A leucine on a strand of the target, a DUF1508 domain-containing protein, lies where a loop and two helices of an 80-residue minibinder come together. Everything that follows, structures and outcomes alike, is computed by a structure prediction model and may not match real binding.

Target: MIDYDSSPARYRGTIEVYAERPRVSDWNPPLPFEWRWRCKSRNGQILASGEGYRRKAGALNAIDAMFGSRPFYEYNDCHVVPWRLVIVDRHHDTTTGAVY

Starting binder: MSPEEIVRRALARNRVSVSPDMFEVILAFYRAAGIGAPPDSPEAREFRRKIREFNAKNEEEGSASQIAFMRNLLEEELNQ

Predicted starting complex, target first:
Amino acid sequence: MIDYDSSPARYRGTIEVYAERPRVSDWNPPLPFEWRWRCKSRNGQILASGEGYRRKAGALNAIDAMFGSRPFYEYNDCHVVPWRLVIVDRHHDTTTGAVY
Amino acid sequence: MSPEEIVRRALARNRVSVSPDMFEVILAFYRAAGIGAPPDSPEAREFRRKIREFNAKNEEEGSASQIAFMRNLLEEELNQ
Repeated sequence: MIDYDSSPARYRGTIEVYAERPRVSDWNPPLPFEWRWRCKSRNGQILASGEGYRRKAGALNAIDAMFGSRPFYEYNDCHVVPWRLVIVDRHHDTTTGAVY
Repeated sequence: MSPEEIVRRALARNRVSVSPDMFEVILAFYRAAGIGAPPDSPEAREFRRKIREFNAKNEEEGSASQIAFMRNLLEEELNQ
């Protein structure tokens, strides 16, 4: 579950979402613009990443499916420490949230 | 198909790349969960060792959320 209104006491790390053209490829003309994400630990190491999303919503849905744990935690009566979510759009405007 | 290939296929299906350390944790999880290994089995002990080492190295907390990630990733493979 992605929550844009929560103020958690701490985060497991940060998931960054951004848009980028793919690196130079064998194709001419260049490949289309795409959305990507990367998951960083608290100490800054990249643990996982995703690429190839045509739409921001596609990347966010994948993040929710992969990193969402609230239903599993509720079943197991566990506390959830969320990921910080940072979304940078094509105009470099930032949206922040949390992934539970 | 080998456990390594199964895990790589699941990552590719989900368009996910992981660090080598995270790959080894996922692989150890699959080797334990894919055969229904009992808690005292070598596979289950190896998974617990791997995830503890990973958590210490990466300043990670609770293994329950990591298990949720790996179950979501390997949902199809574990339901066969």

That leucine, the target's L47, is met by the binder's M22 (helix 2) and F54 (helix 3). Nearby, the binder's S17 and S19 pair with the target's S49 and L47 through backbone hydrogen bonds, while its V16 and V18 rest on the target's W37 and A48. In the loop after helix 3, the binder's E60 forms a salt bridge with the target's R12, and its E61 with the target's R10 and R42. Helix 4 brings the binder's F69 and L73 against the target's M66.

Each design adds mutations to the incumbent, the best binder so far, and is compared with it. Mutations always refer to the binder.

## Design 1: A64D+S65L

With A64D+S65L, the modelled interface deteriorates. Both original helix 4 residues lean on the target's Y73, and the serine also hydrogen-bonds to Y73 and the target's R12. The new aspartate only grazes the target's R12 and H79, while the leucine lies against R12 with no hydroxyl to offer. These lost contacts may explain the result, though neither mutation can be singled out.

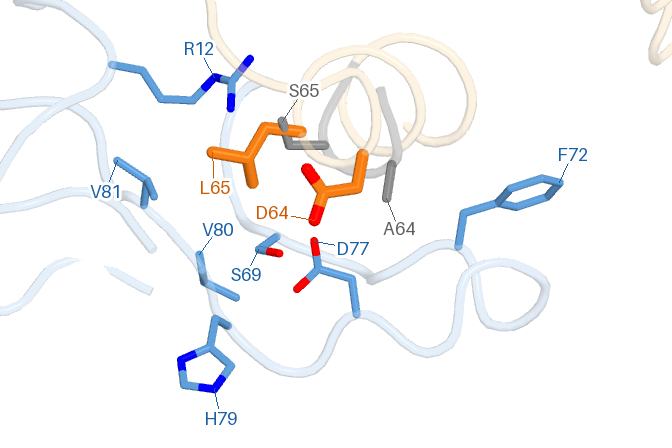
A64D+S65L near the target's R12, F72 and H79, with old side chains in gray, new ones in orange and target residues in blue. The close-ups each come from a single predicted structure, whose polar contacts are dashed; the text follows the consensus of the predictions, so the two can differ.

## Design 2: M22F+A64S

M22F+A64S ranks worse. A rigid ring replaces the flexible methionine on the target's L47, and a polar serine replaces the alanine on its Y73. Either could spoil a close nonpolar fit, but the model cannot place this binder reliably enough to show which does.

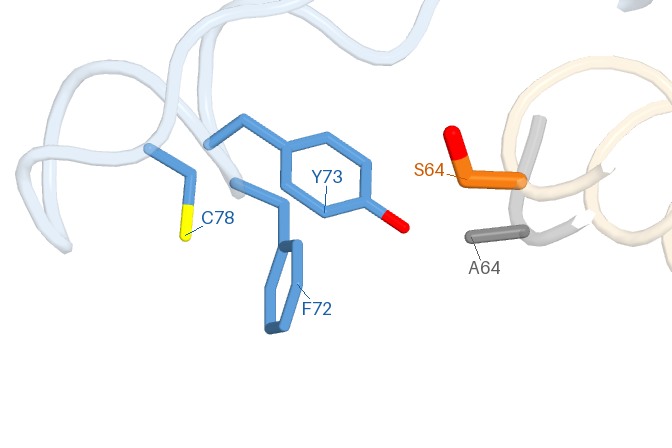
A64S beside the target's F72, Y73 and C78.

## Design 3: V16R+A68K

The modelled interaction gets much weaker with V16R+A68K. The binder's V16 normally rests on the target's W37, and its A68 in helix 4 just reaches the target's F72. No dependable pose emerges. Long, charged side chains plausibly fit poorly in these compact nonpolar spots, although their separate effects are unknown.

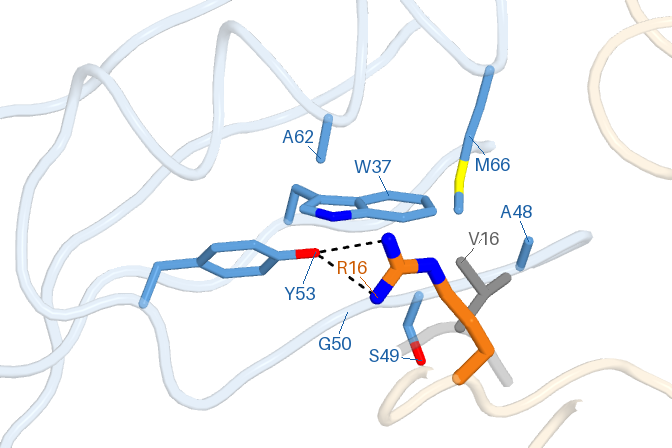
V16R among the target's W37, Y53 and M66.

## Design 4: E59P

E59P ranks far worse. The incumbent's E59, in the loop after helix 3, makes a backbone hydrogen bond with the target's R42. Proline lacks an amide hydrogen and restricts the backbone, so it may distort a loop that also carries E60 and E61. The variant's position on the target is too uncertain to confirm this.

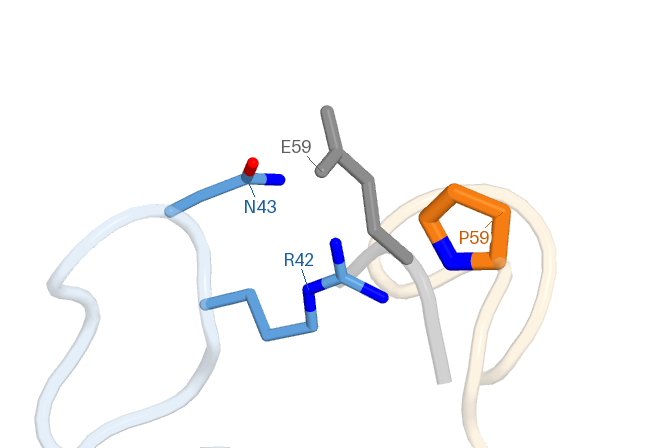
E59P next to the target's R42 and N43.

## Design 5: E61R

Under E61R, the modelled interface deteriorates. The binder's glutamate pairs with the target's R10 and R42 and also lies along the R42 side chain. Arginine brings a positive charge to an already positive patch, so repulsion is the natural reading, though the model offers no trustworthy pose to inspect.

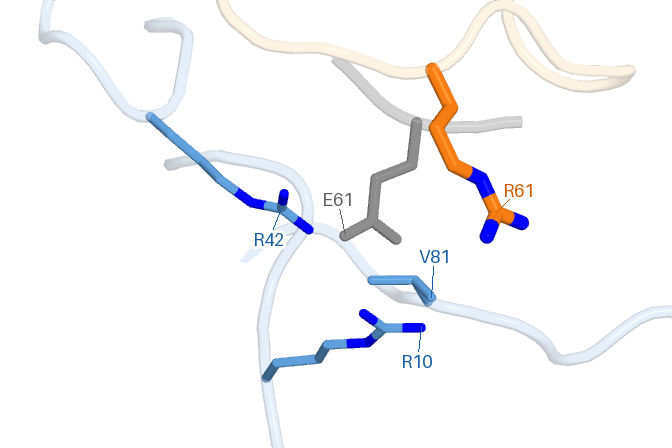
E61R with the target's R10, R42 and V81.

## Design 6: V18M+N58Q

V18M+N58Q ranks worse. The binder's V18 sits on the target's A48, while its N58 in helix 3 brushes the target's S41, R42, N43, Q45 and L47. Both replacements are longer and could crowd their surroundings. With the binding mode unresolved and both positions changed together, that remains a guess.

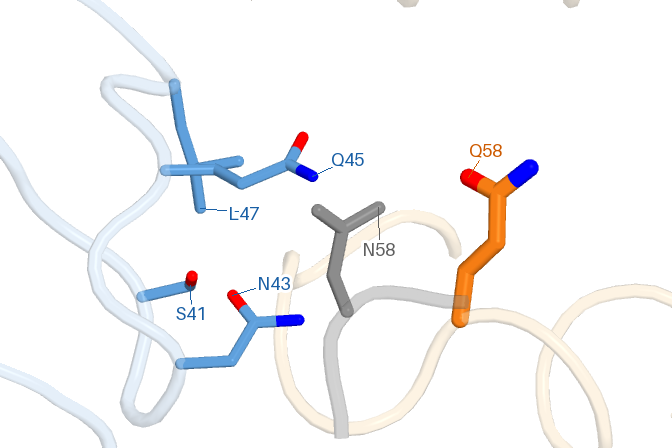
N58Q, laid onto the incumbent's pose, near the target's S41, N43, Q45 and L47.

## Design 7: F54V

F54V makes the modelled interaction much weaker. The binder's phenylalanine reaches from helix 3 to the target's L47, and the variant has no well-defined placement. Valine is hydrophobic too, but much shorter, which suggests that this position needs size as well, either to cover L47 or to support the binder's own helices.

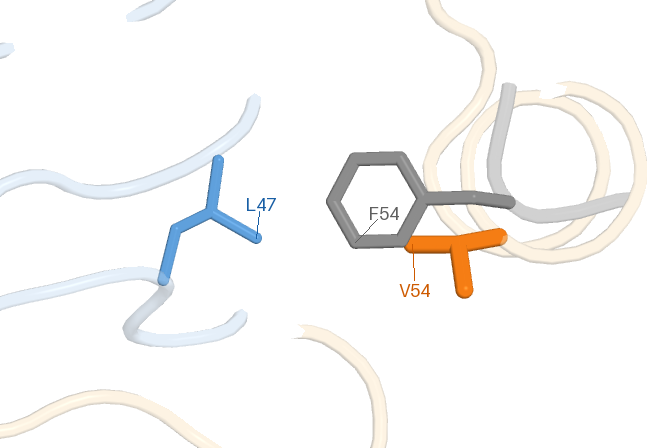
F54V facing the target's L47.

## Design 8: S63Q+S65G

With S63Q+S65G, the modelled interface improves. Position 63 in helix 4 has no consistent target contact before or after. The glycine gives up the serine's hydrogen bonds to the target's R12 and Y73, and only skims its R12 and S69. Elsewhere, the binder's E61 gains a backbone hydrogen bond with the target's R12, and its A68 settles against the target's S69.

Removing a side chain may let helix 4 sit differently, while glutamine may favor the helix itself, so the credit belongs to the pair. Notice that losing hydrogen bonds need not hurt overall. This design becomes the incumbent.

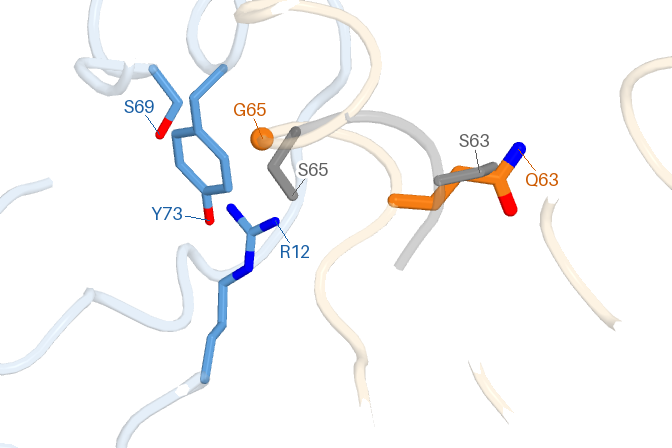
S63Q+S65G with the target's R12, S69 and Y73.

## Design 9: N58A

N58A ranks far worse. The binder's asparagine makes only glancing contact with the target between S41 and L47, yet with alanine the model no longer settles on a pose. Such light contacts do not explain so large an effect. One possibility is that the asparagine shapes the end of helix 3 and the acidic loop beyond it.

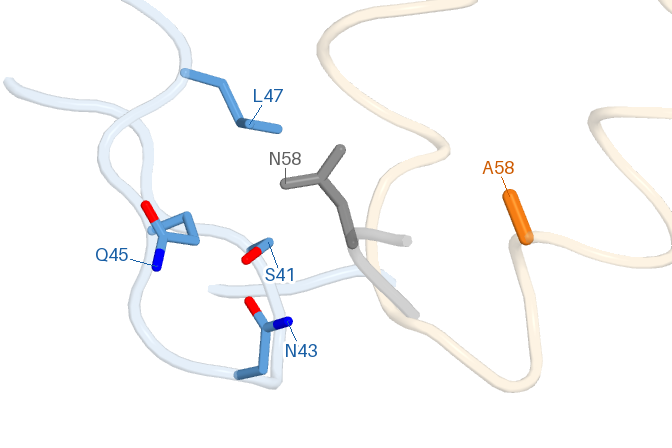
N58A, overlaid on the incumbent's pose, beside the target's S41, N43, Q45 and L47.

## Design 10: E60Y

The modelled interface deteriorates sharply with E60Y. The binder's loop loses the carboxylate that pairs with the target's R12 and takes on a bulky, neutral ring. Where that ring would sit is uncertain, as is the whole pose, but the missing charge is a likely cause.

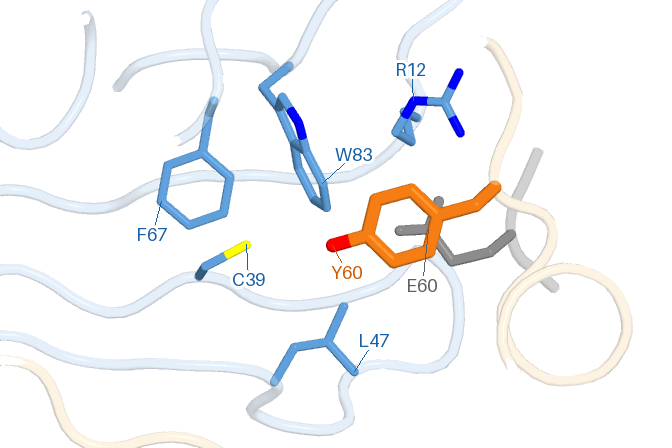
E60Y amid the target's R12, L47, F67 and W83.

## Design 11: N58A+E59P

Combining N58A+E59P leaves the modelled interaction much weaker. The incumbent's N58 lightly touches the target around S41, and its E59 has a backbone hydrogen bond with the target's R42 and leans on its N43. No reliable complex is predicted. Each mutation has already done badly without the other, and together they show no compensation.

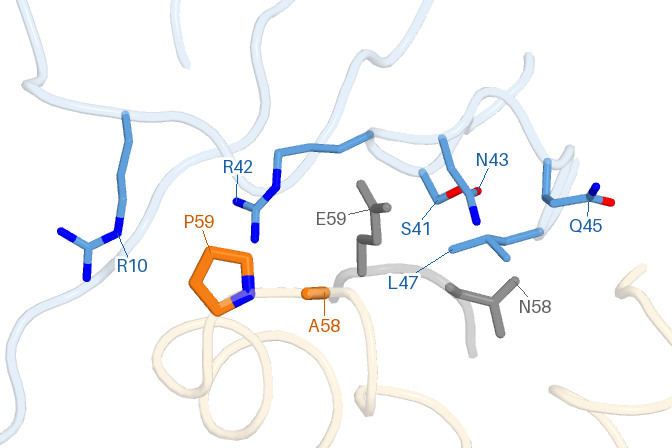
N58A+E59P, laid onto the incumbent's pose, near the target's R10, R42, N43 and L47.

## Design 12: M22L

M22L makes the modelled interaction stronger. Like the methionine, the leucine in helix 2 rests against the target's L47. Around it, the binder's V16 gains contact with the target's M66 and its N72 hydrogen-bonds to the backbone of the target's G68, while its V18 loses contact with the target's A48.

Leucine is branched and less flexible than methionine, without the broad ring tried in design 2, and may seat the binder more snugly. M22L joins S63Q+S65G in the new incumbent.

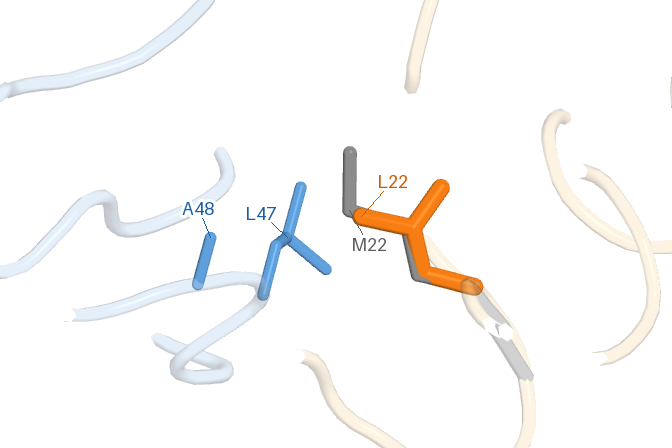
M22L beside the target's L47 and A48.

## Design 13: A68T

A68T ranks far worse. The binder's alanine fits against the target's S69 and F72, whereas threonine keeps only F72. The binder's E60 picks up contact with the target's L47, but its N14, E59 and E61 no longer nestle against the target's M66, N43 and R42, respectively. A larger, branched side chain probably shifts helix 4 and disturbs distant contacts. A need for a small residue here would also fit design 3, which included A68K.

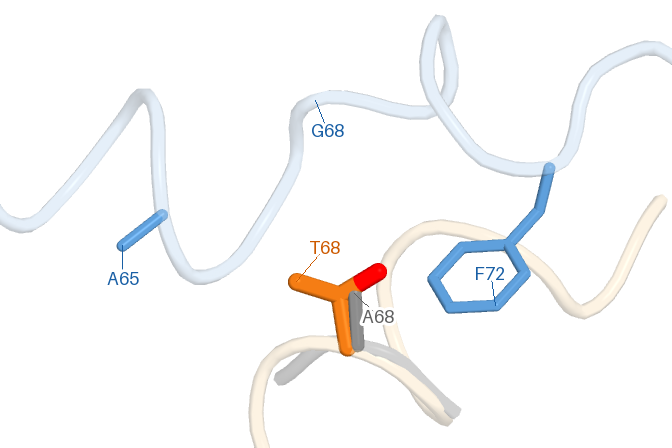
A68T with the target's A65, G68 and F72, the old binder laid onto the new pose.

## Design 14: A12R+N58A

With A12R+N58A, the modelled interface deteriorates greatly. The binder's A12 in helix 1 has no lasting contact with the target, and N58A again removes the asparagine near the target's S41 and N43. The pose is indeterminate. N58A alone is enough for such an outcome, so little can be learned about the added arginine.

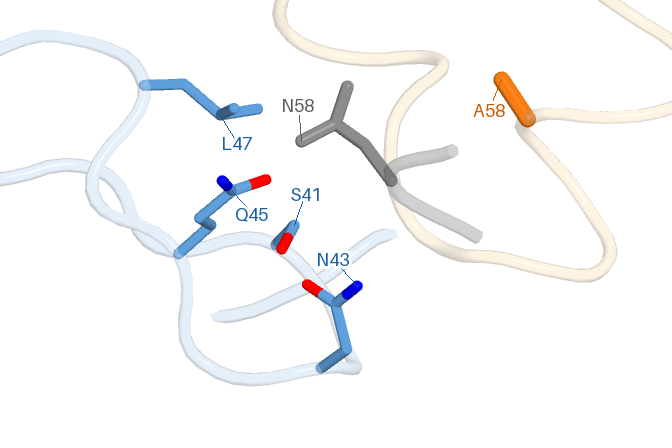
N58A, set onto the incumbent's pose, with the target's S41, N43, Q45 and L47.

## Design 15: N14H

N14H leaves the modelled interaction essentially unchanged. Histidine in helix 1 lies against the target's M66 as asparagine does, although the binder's V16 loses its own contact with M66. The position seems to accept either polar side chain, and the incumbent keeps N14.

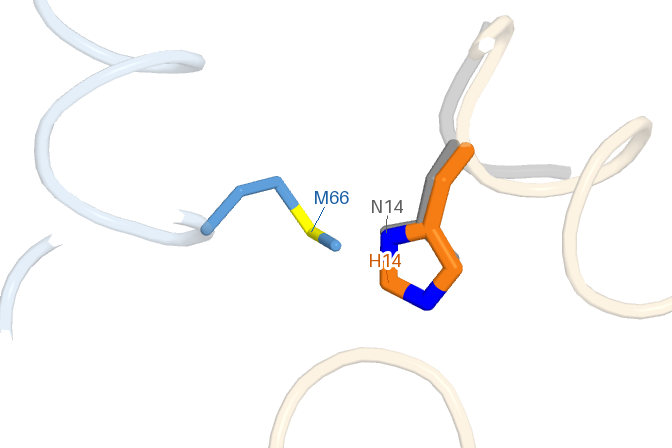
N14H next to the target's M66.

## Design 16: E76D

E76D ranks about level with the incumbent. Neither acid at this helix 4 position makes regular contact with the target, so shortening the side chain while keeping its charge would be expected to matter little. A backbone hydrogen bond appears between the binder's G65 and the target's Y73, with no evident benefit. The mutation is not carried forward.

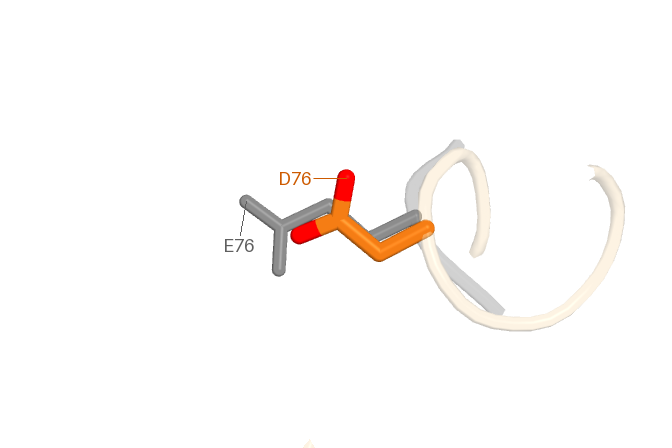
E76D, with no target residue close enough to draw.

## Design 17: E60I

The modelled interaction becomes much weaker with E60I. Isoleucine trades the salt bridge to the target's R12 for nonpolar contact with its W83. The binder's R15 gains backbone pairing and side-chain contact with the target's E51, and its E59 forms a salt bridge with the target's R42.

However, the binder's N14 leaves the target's M66, its L22 leaves the target's L47, and its K57 loses a backbone hydrogen bond with the target's N43. The R12 salt bridge appears to hold the binder in an arrangement that these new contacts cannot replace.

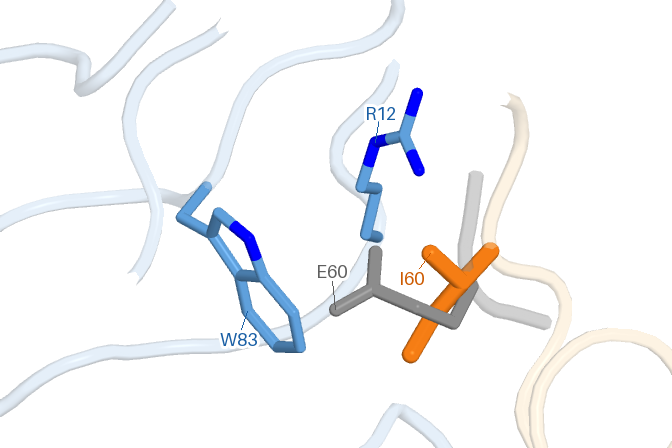
E60I with the target's R12 and W83, the old binder laid onto the new pose.

## Design 18: P3A+N58A

P3A+N58A ranks far worse. The binder's P3, early in helix 1, makes no sustained target contact, while its N58 borders the target's S41 and Q45. As in every design carrying N58A, the model cannot place the binder with confidence. Losing the asparagine probably accounts for this, and P3A provides no rescue.

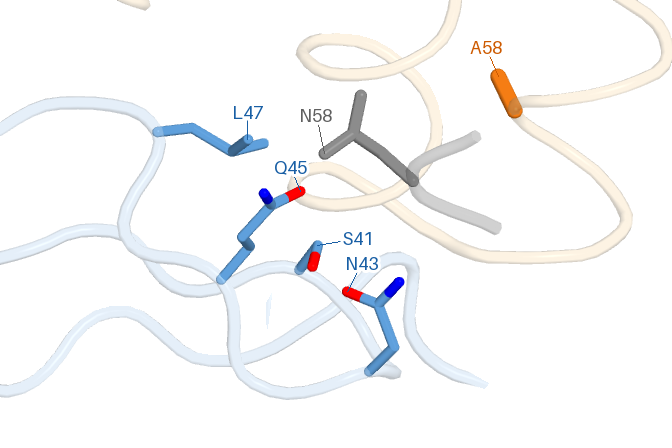
N58A, superposed on the incumbent's pose, near the target's S41, N43, Q45 and L47.

## Design 19: P3D+E60A

P3D+E60A causes the modelled interface to deteriorate markedly. Position 3 stays out of regular contact with the target, and alanine at 60 loses the salt bridge to the target's R12 without finding another partner. The binder's K57 also loses its backbone hydrogen bond with the target's N43, and its A68 parts from the target's S69.

An effect of P3D cannot be excluded. Still, aromatic, branched and small replacements for E60 have all fared badly, which points to the charge they all lack.

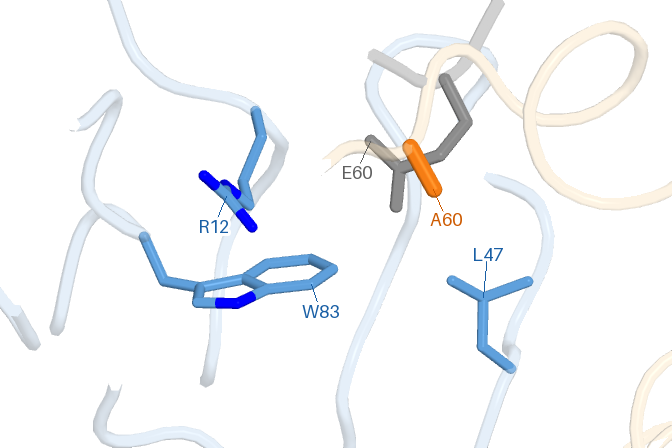
E60A near the target's R12, L47 and W83.

## What the target wants

The best binder overall is design 12, which carries M22L+S63Q+S65G. It ranks far better than the starting binder, and its predicted interface is a confident one.

Final binder: MSPEEIVRRALARNRVSVSPDLFEVILAFYRAAGIGAPPDSPEAREFRRKIREFNAKNEEEGQAGQIAFMRNLLEEELNQ

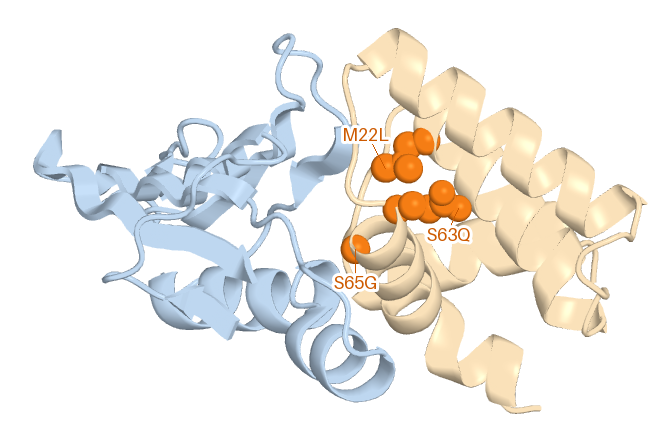
The final complex, with the target in pale blue, the binder in pale orange and the side chains that differ from the start as orange spheres.

The predictions favor acidic side chains facing the target's arginines: the binder's E60 for R12, and its E61 for R10 and R42. They also favor keeping the binder's N58 just before this loop, despite its faint contacts, and avoiding proline at 59.

Around the target's L47, the model prefers a large hydrophobic residue at binder position 54, where phenylalanine outranks valine, and leucine over methionine at 22. Alongside them, the binder's S17 and S19 maintain the backbone pairing with the target's strand, and its V16 covers the target's W37 and M66.

On helix 4, the predictions favor small side chains close to the target: alanines at 64 and 68 against the target's F72, and glycine at 65, supported only in combination with Q63. The binder's I67 also meets F72, its F69 and L73 cover the target's M66, and its N72 hydrogen-bonds to the target's backbone, though none of these is tested by mutation.

The changes the predictions most clearly discourage are removing or reversing the loop's charges at 60 and 61, altering N58 or stiffening the loop after it, shrinking F54 and enlarging A68.